# Shaping a minibinder against an Oceanicaulis DUF6916 protein

The starting design is a helical minibinder of 86 residues that rests its second and fourth helices against a DUF6916 family protein from Oceanicaulis. All structures and binding effects here are computed; none comes from a laboratory measurement.

Target sequence: MTTIEKLTADIFKPLVGETFDMEGRSLTLKTVSEGKAPTPSLPTPFTLEFSGPEDFHPMSAYALSHDAIGSHDLLIHRVGPSDEPLFQIIFG

Starting binder: SAREALDRVRELLEAYRRAPPFMKVGFFQHIVAYAKAALELGGDEELERIVRETRRLAKREGDRILYDHTRVLEEMIIRWRERRRQ

This is the structural model for those sequences.
């Protein structure tokens, strides 16, 4: 079992407004949105939305770190089109 | 071990192919986690073979989402090798 399976929406909710590091980039957690699991046996899906640098255009998985969660390689994508540099990490 | 992590990558890629499209991105996070573990344990060459095999399958089946996600895994391998060898 990997440590990513221990990441839940409840871990991130108290961290809204805090700054995370993504390989030298500062990302600020803006929202935690929960979906509904398709069946009770599957984990509840959730999405993290961050603000971050204008020049970050992710095309891979990157190490996201914060004292509360440690470091985890996560797929991130930029939401657009938008003048604000917003990014999402989706767990499902 | 690297073998255990790689076995999990294969198992998860198979399950990923059966998942509905709207769940694939979130499901892929688990594949990323085991791919990272495999790289850390020295399994980069075998992971690369898995990625190539999976890309061929994605192309053959017209699975664009899977194809795009094999590129993510490929980039992880490239970036890991660059960091390690510099």
């Amino acid at each position: 079992m990997t440590t990513i399976e221990k990441l839940t929406a409840d871990i991130f909710k108290p961290l809204v407004g805090e700054t995370f590091d993504m390989e030298g980039r500062s990302l600020t957690l803006k929202t935690v949105s929960e979906g509904k699991a398709p069946t009770p046996s599957l984990p509840t899906p959730f999405t993290l939305e961050f603000s971050g640098p204008e020049d970050f255009h992710p095309m891979s998985a990157y190490a996201l770190s914060h004292d509360a969660i440690g470091s985890h390689d996560l797929l991130i994508h930029r939401v657009g089109p938008s003048d604000e540099p917003l990014f999402q990490i989706i767990f499902g | 071990s690297a073998r255990e992590a790689l076995d999990r990558v294969r198992e998860l890629l198979e399950a990923y192919r059966r998942a509905p499209p709207f769940m694939k991105v979130g499901f892929f996070q688990h594949i990323v986690a085991y791919a990272k573990a495999a790289l850390e344990l020295g399994g980069d060459e075998e992971l690369e073979r898995i990625v190539r095999e999976t890309r061929r399958l994605a192309k053959r089946e017209g699975d664009r989402i899977l194809y795009d996600h094999t590129r993510v895994l490929e980039e992880m391998i490239i970036r890991w090798r660059e960091r390690r060898r510099q």

On binder helix 2, Q29 hydrogen-bonds to the backbone of target L75 and I90, V32 lies against target A61 and D73, and K36 forms a salt bridge with that aspartate. On helix 4, V72 and M76 cover target S60, A61 and L75, while R79 and R83 pair with target E23.

Each variant is built on the template, the best design so far. Residues belong to the binder unless marked as the target's.

## Helix 1 and the rim of the interface

Is the E4A/F28Q variant likely to gain or lose affinity? It is predicted to gain, and becomes the template. Q28 settles against target L75, which F28 only grazed, and H30, V72 and E75 pick up contacts. Position 4 makes none, so a better fit at 28 is plausible, though neither mutation is tested alone.

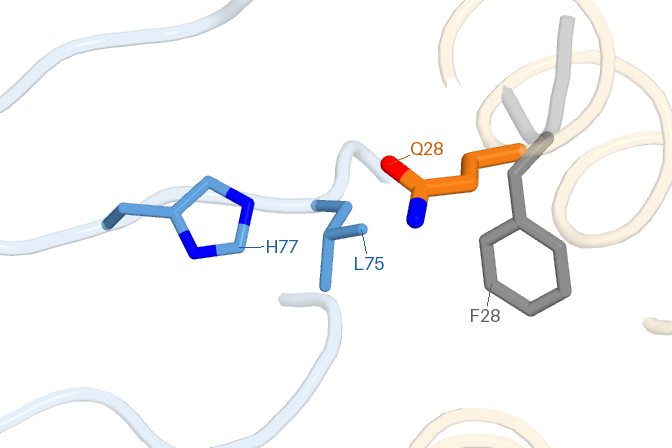
F28Q beside target L75 and H77, with the old side chain gray, the new one orange and target residues blue. Each close-up shows one of several predicted models, with close polar atoms joined by dashes; a bond that most other predictions lack is treated as absent in the text.

Is binding diminished by R8K/Y16M? No, predicted binding is enhanced, and both mutations carry forward. Neither helix 1 position has a steady target contact before or after, so the contacts do not explain the gain.

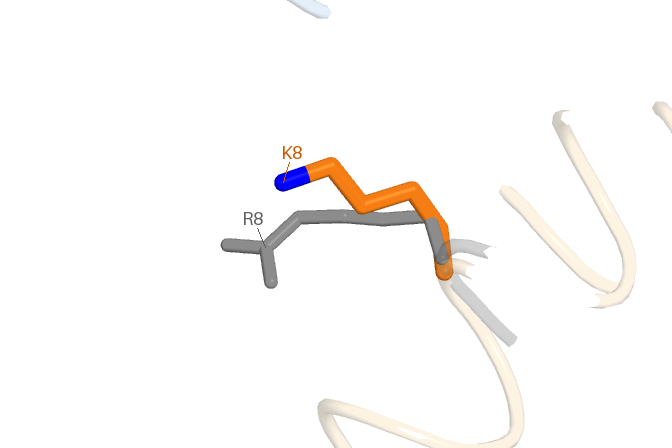
R8K, with no target residue near enough to draw.

## Helices 2 and 4 against the target's strands

Could you tell me whether Q29M/H30N/V32M/R83M damages the interface? Yes, predicted binding suffers greatly, and no reliable bound arrangement emerges. Methionine can reproduce neither Q29's hydrogen bonds nor R83's salt bridge. Either loss may matter, as may replacing H30, which lay against target I4 and E5.

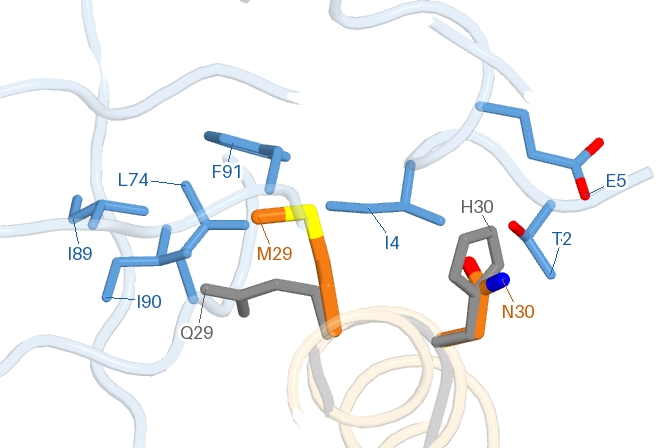
Q29M and H30N laid onto the template's pose, near target I4, E5, L74 and I90.

Does K36R/E75L/M76L/R83N bind more poorly than the template, as my colleague thinks? Yes, it is predicted to bind far more poorly. R36 keeps the salt bridge to target D73, but N83 loses the one to target E23. L76 only brushes target S60 and A61, which M76 held, and L75 moves to target M59. Helix 4 may be loosened at several points.

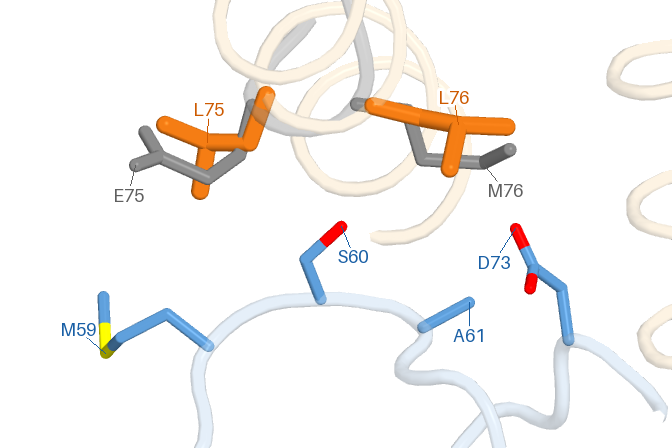
M76L and E75L beside target M59, S60 and A61.

Would V25A/K36N/V72Y/E75R be a gain or a loss? A large predicted loss. The small A25 gives up packing on target I90 and G92, and neutral N36 cannot form a salt bridge with target D73. Y72 and R75 both reach target M59, apparently without compensating.

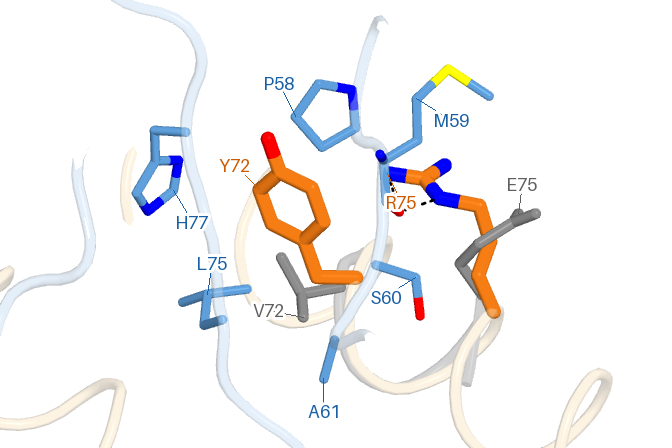
V72Y and E75R near target M59, S60, L75 and H77.

Does Q29N/L39M sacrifice binding strength? Yes, computed strength falls sharply. N29 retains the hydrogen bonds to the target backbone but, one methylene shorter, no longer reaches target I4. Position 39 makes no steady contact, which suggests that length at 29 matters alongside hydrogen bonding.

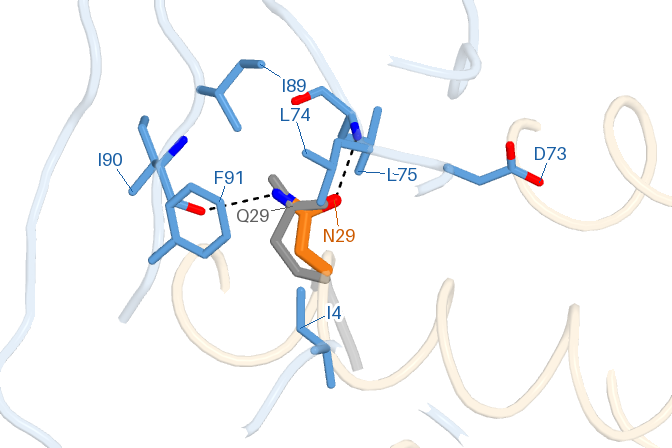
Q29N among target I4, L74, L75 and I90.

Is affinity likely to rise or fall with V25L/G26F/Q29E/K36R? It is predicted to fall steeply, leaving the binder's placement uncertain. Charged glutamate lacks glutamine's hydrogen-bond donor, and phenylalanine adds bulk where G26 skimmed target G92. Either could disrupt the fit.

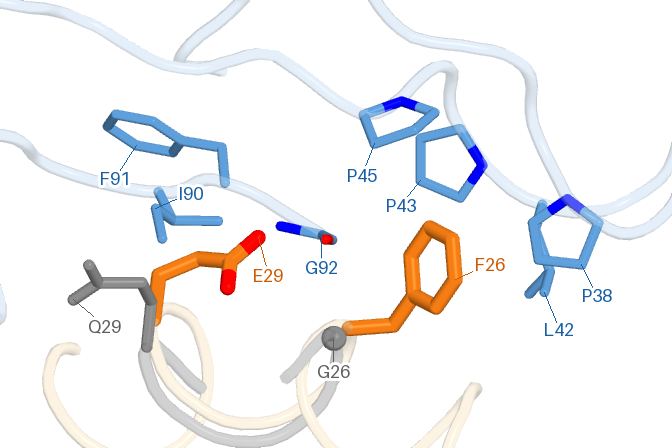
Q29E and G26F near target P38, L42, I90 and G92.

Is binding diminished in the M23T/H30N/V32L/Y34F variant? Yes, greatly in the prediction, which finds no dependable complex. The replaced residues touched target P38, the T2–E5 stretch, and A61 and D73. The longer leucine might crowd that last pair, but the cause is unresolved.

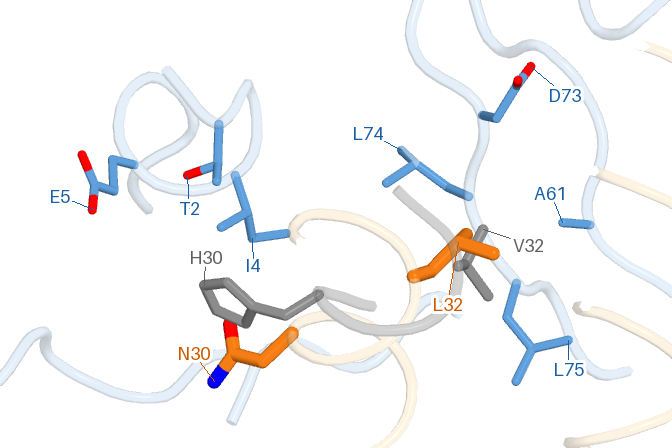
V32L and H30N near target I4, E5, A61 and D73.

Can you say whether V32I/H69W/V72Y/M76Q harms the interface? Yes, binding is expected to suffer badly. I32 keeps valine's contacts and W69 meets target L75, but Y72 leaves that leucine and Q76 barely reaches target S60 and A61. R79 also loses its salt bridge to target E23. The added bulk may disturb the seating of helix 4, despite new bonds to target D73.

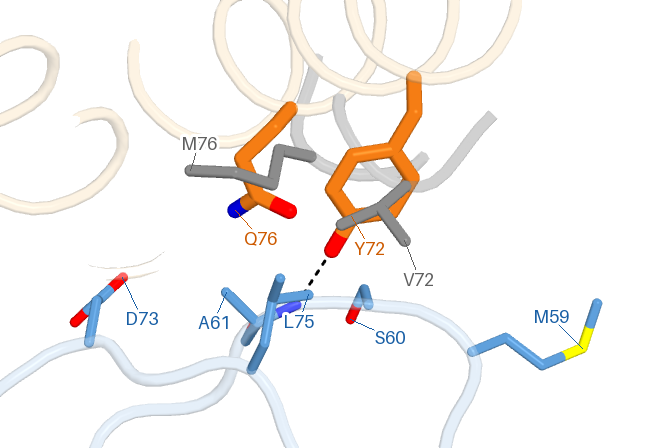
V72Y and M76Q beside target S60, A61 and L75.

Does my colleague's suspicion that A33P/K36Y/E75W/R83S weakens binding hold up? Yes, predicted binding is far weaker, with no trustworthy placement. Proline tends to break helices, here at a point facing target I4, and the salt-bridging charges at 36 and 83 disappear. All of these could contribute.

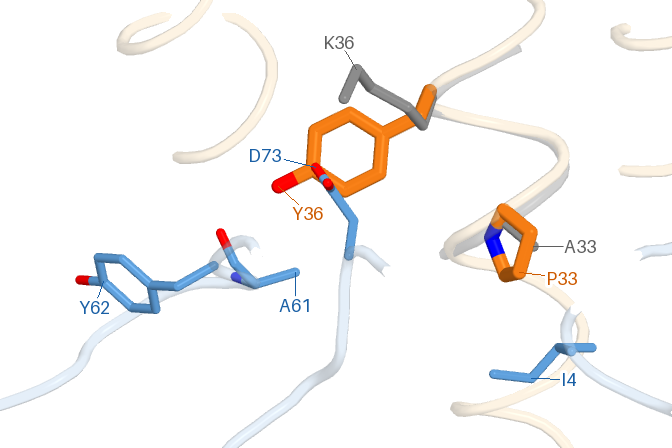
K36Y and A33P laid onto the template's pose, near target I4, A61, Y62 and D73.

## The periphery near target P38

Would P21E/M23L/R52N/I78R be a gain or a loss? A predicted gain, and all four mutations join the template. L23 drops methionine's contact with target P38, and the other positions have no steady contact either way. The contacts leave the improvement unexplained, though touching that proline appears dispensable.

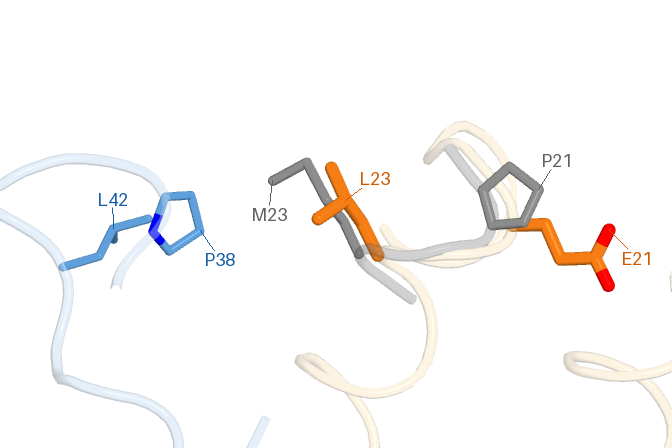
M23L and P21E near target P38 and L42.

## Around target D73 and the amino terminus

Does Y34F/K36R/V72Q/R79H sacrifice binding strength? No, predicted strength is roughly preserved, and the template stays. F34 leaves target T2, but R36 keeps the salt bridge to target D73, and Q72 retains its backbone bond to target S60. H79 trades a salt bridge for a hydrogen bond to target E23 and loses the bond to target A61. Keeping most partners may be enough.

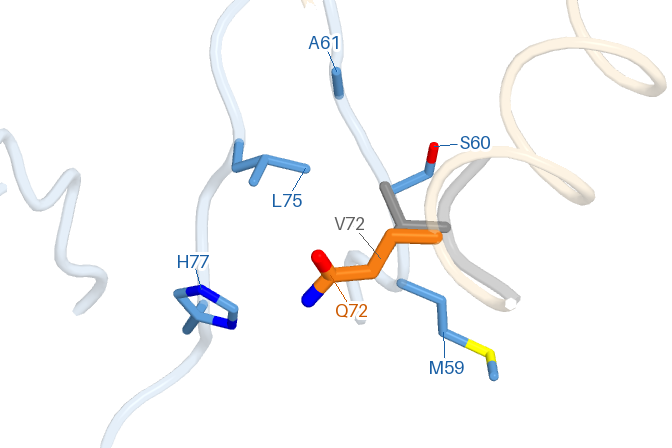
V72Q beside target S60, A61 and L75.

Is G26D/A33L/K36E/E75F likely to gain or lose affinity? It is predicted to lose a great deal, and the binder shifts. L33 reaches beyond target I4 to T3, L74 and F91, while Q29 and H30 lose that isoleucine. E36 bonds to target H72 but puts negative charge beside target D73, so repulsion plausibly contributes.

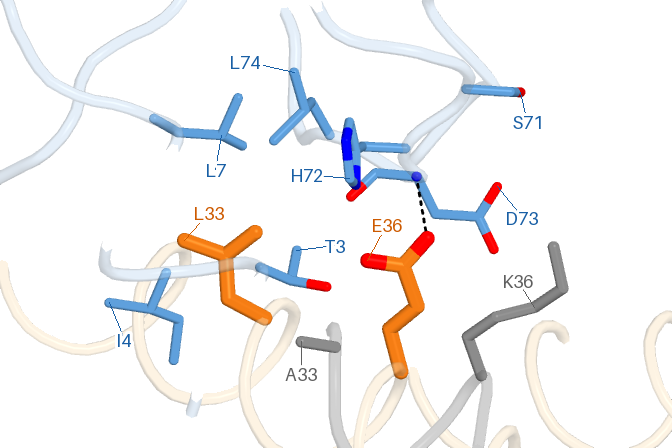
K36E and A33L near target I4, H72, D73 and L74.

Is binding diminished by Q29H/H30I? Yes, modelled binding declines. H29 keeps glutamine's contacts and adds target F91, whereas I30 only skims target I4 and E5, where histidine packed. The looser contact at 30 may be responsible, but the ring at 29 cannot be excluded.

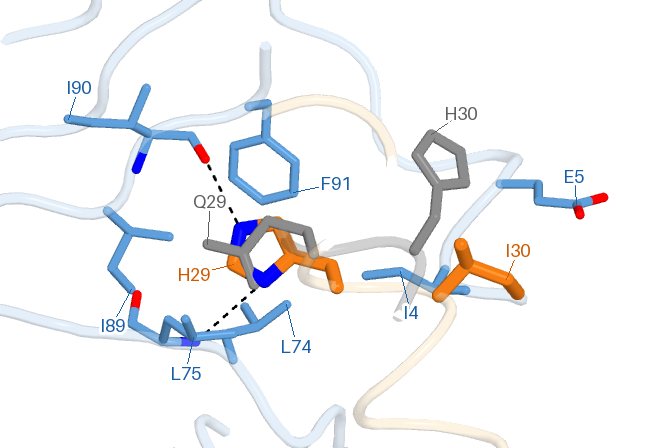
Q29H and H30I among target I4, E5, L75 and F91.

## The S60 loop, E23 and neighboring target strands

Could you tell me whether E75D/R83K damages the interface? Yes, predicted binding suffers. D75 and R79 gain hydrogen bonds to target S60, while the backbone of V72 loses its own. Position 83 has no steady contact in this template or the variant. The rearranged bonding around the serine may be less favorable.

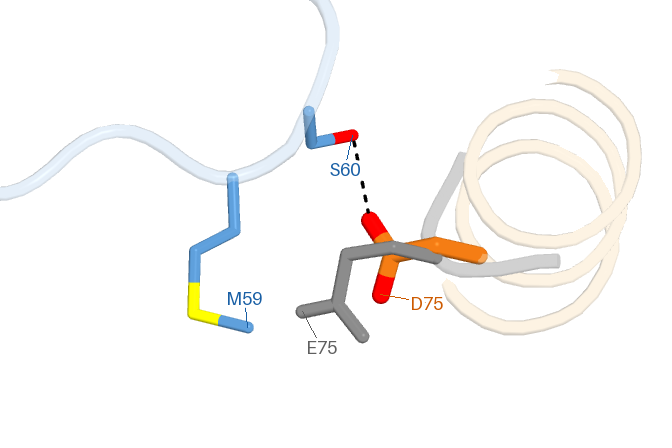
E75D beside target M59 and S60.

Does V72A/M76L bind more poorly, as my colleague expects? No, computed binding is comparable, and the template is unchanged. The shorter side chains give up packing on target S60, A61 and L75, yet both positions keep their backbone hydrogen bonds to the serine. Those bonds may matter more than the packing.

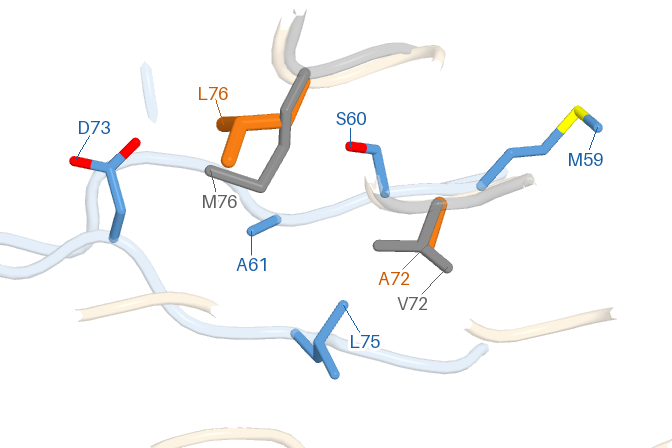
V72A and M76L near target S60, A61 and L75.

Would Q29E/R83E be a gain or a loss? A large predicted loss, with no convincing bound structure. R83 has no steady contact to lose, so suspicion falls on burying a carboxylate where Q29 bonded to the target backbone. E83 could also repel target E23.

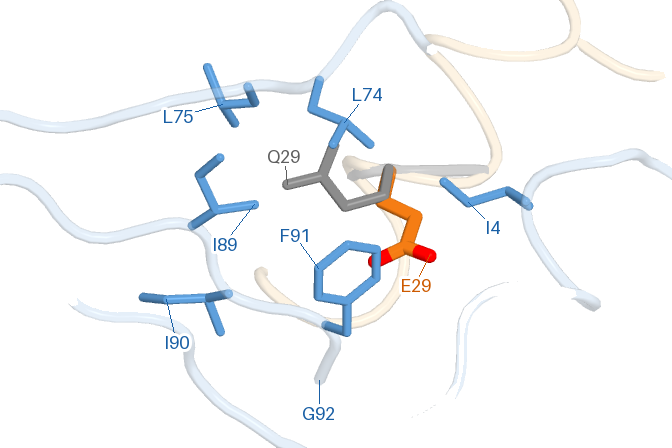
Q29E laid onto the template's pose, among target I4, L74, L75 and I90.

Does R79K/R83M sacrifice binding strength? Yes, predicted strength drops. K79 preserves the bonds to target E23 and A61 but loses arginine's packing on target Y62, while position 83 remains unengaged. H79 kept that packing in a variant that held level, so the tyrosine contact may matter.

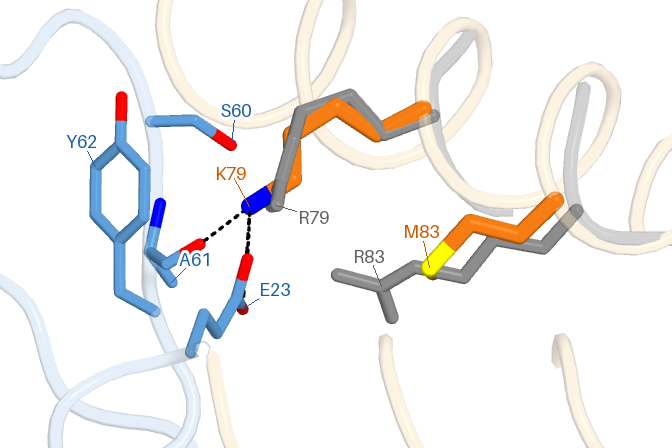
R79K and R83M near target E23, A61 and Y62.

Is V25I/V32K/H69F/R83N likely to gain or lose affinity? A heavy loss is predicted, and the binder finds no reliable position. Of the replaced residues, only V32 packed firmly, against target A61 and D73. Lysine may be too long and too costly to bury there, even beside an aspartate.

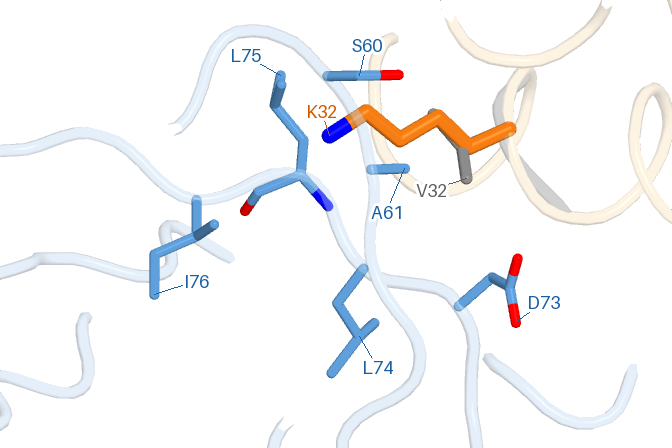
V32K laid onto the template's pose, near target A61, D73 and L75.

## The whole interface

The best design carries E4A, R8K, Y16M, P21E, M23L, F28Q, R52N and I78R. It is predicted to bind far better than the start, through a confidently modelled interface.

Final binder: SARAALDKVRELLEAMRRAPEFLKVGFQQHIVAYAKAALELGGDEELERIVNETRRLAKREGDRILYDHTRVLEEMIRRWRERRRQ

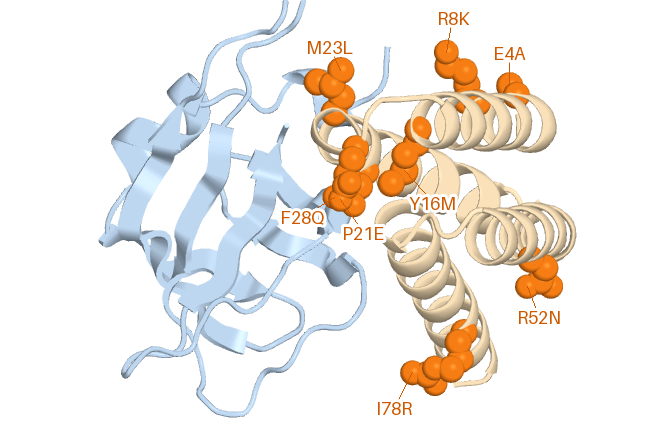
The final complex, with the target pale blue, the binder pale orange and side chains that differ from the start as orange spheres.

On helix 2, the predictions favor glutamine at 29, a neutral amide long enough to touch target I4 while bonding to the backbone of target L75 and I90. Every variant replacing it fares worse, though always with other mutations present. Around it they favor Q28 against target L75, H30 against target I4 and E5, compact V32 and A33, and lysine or arginine at 36 opposite target D73.

On helix 4, they favor backbone hydrogen bonds from 72 and 76 to target S60, with some freedom in those side chains. Glutamate suits 75, and position 79 is best served by a residue that both bonds to target E23 and packs against target Y62, as arginine does.

The predictions argue against acids at 29 or 36, proline within helix 2, larger residues at 32 or 33, and tyrosine at 72. Each of these cautions is inferred from mutations made in combination.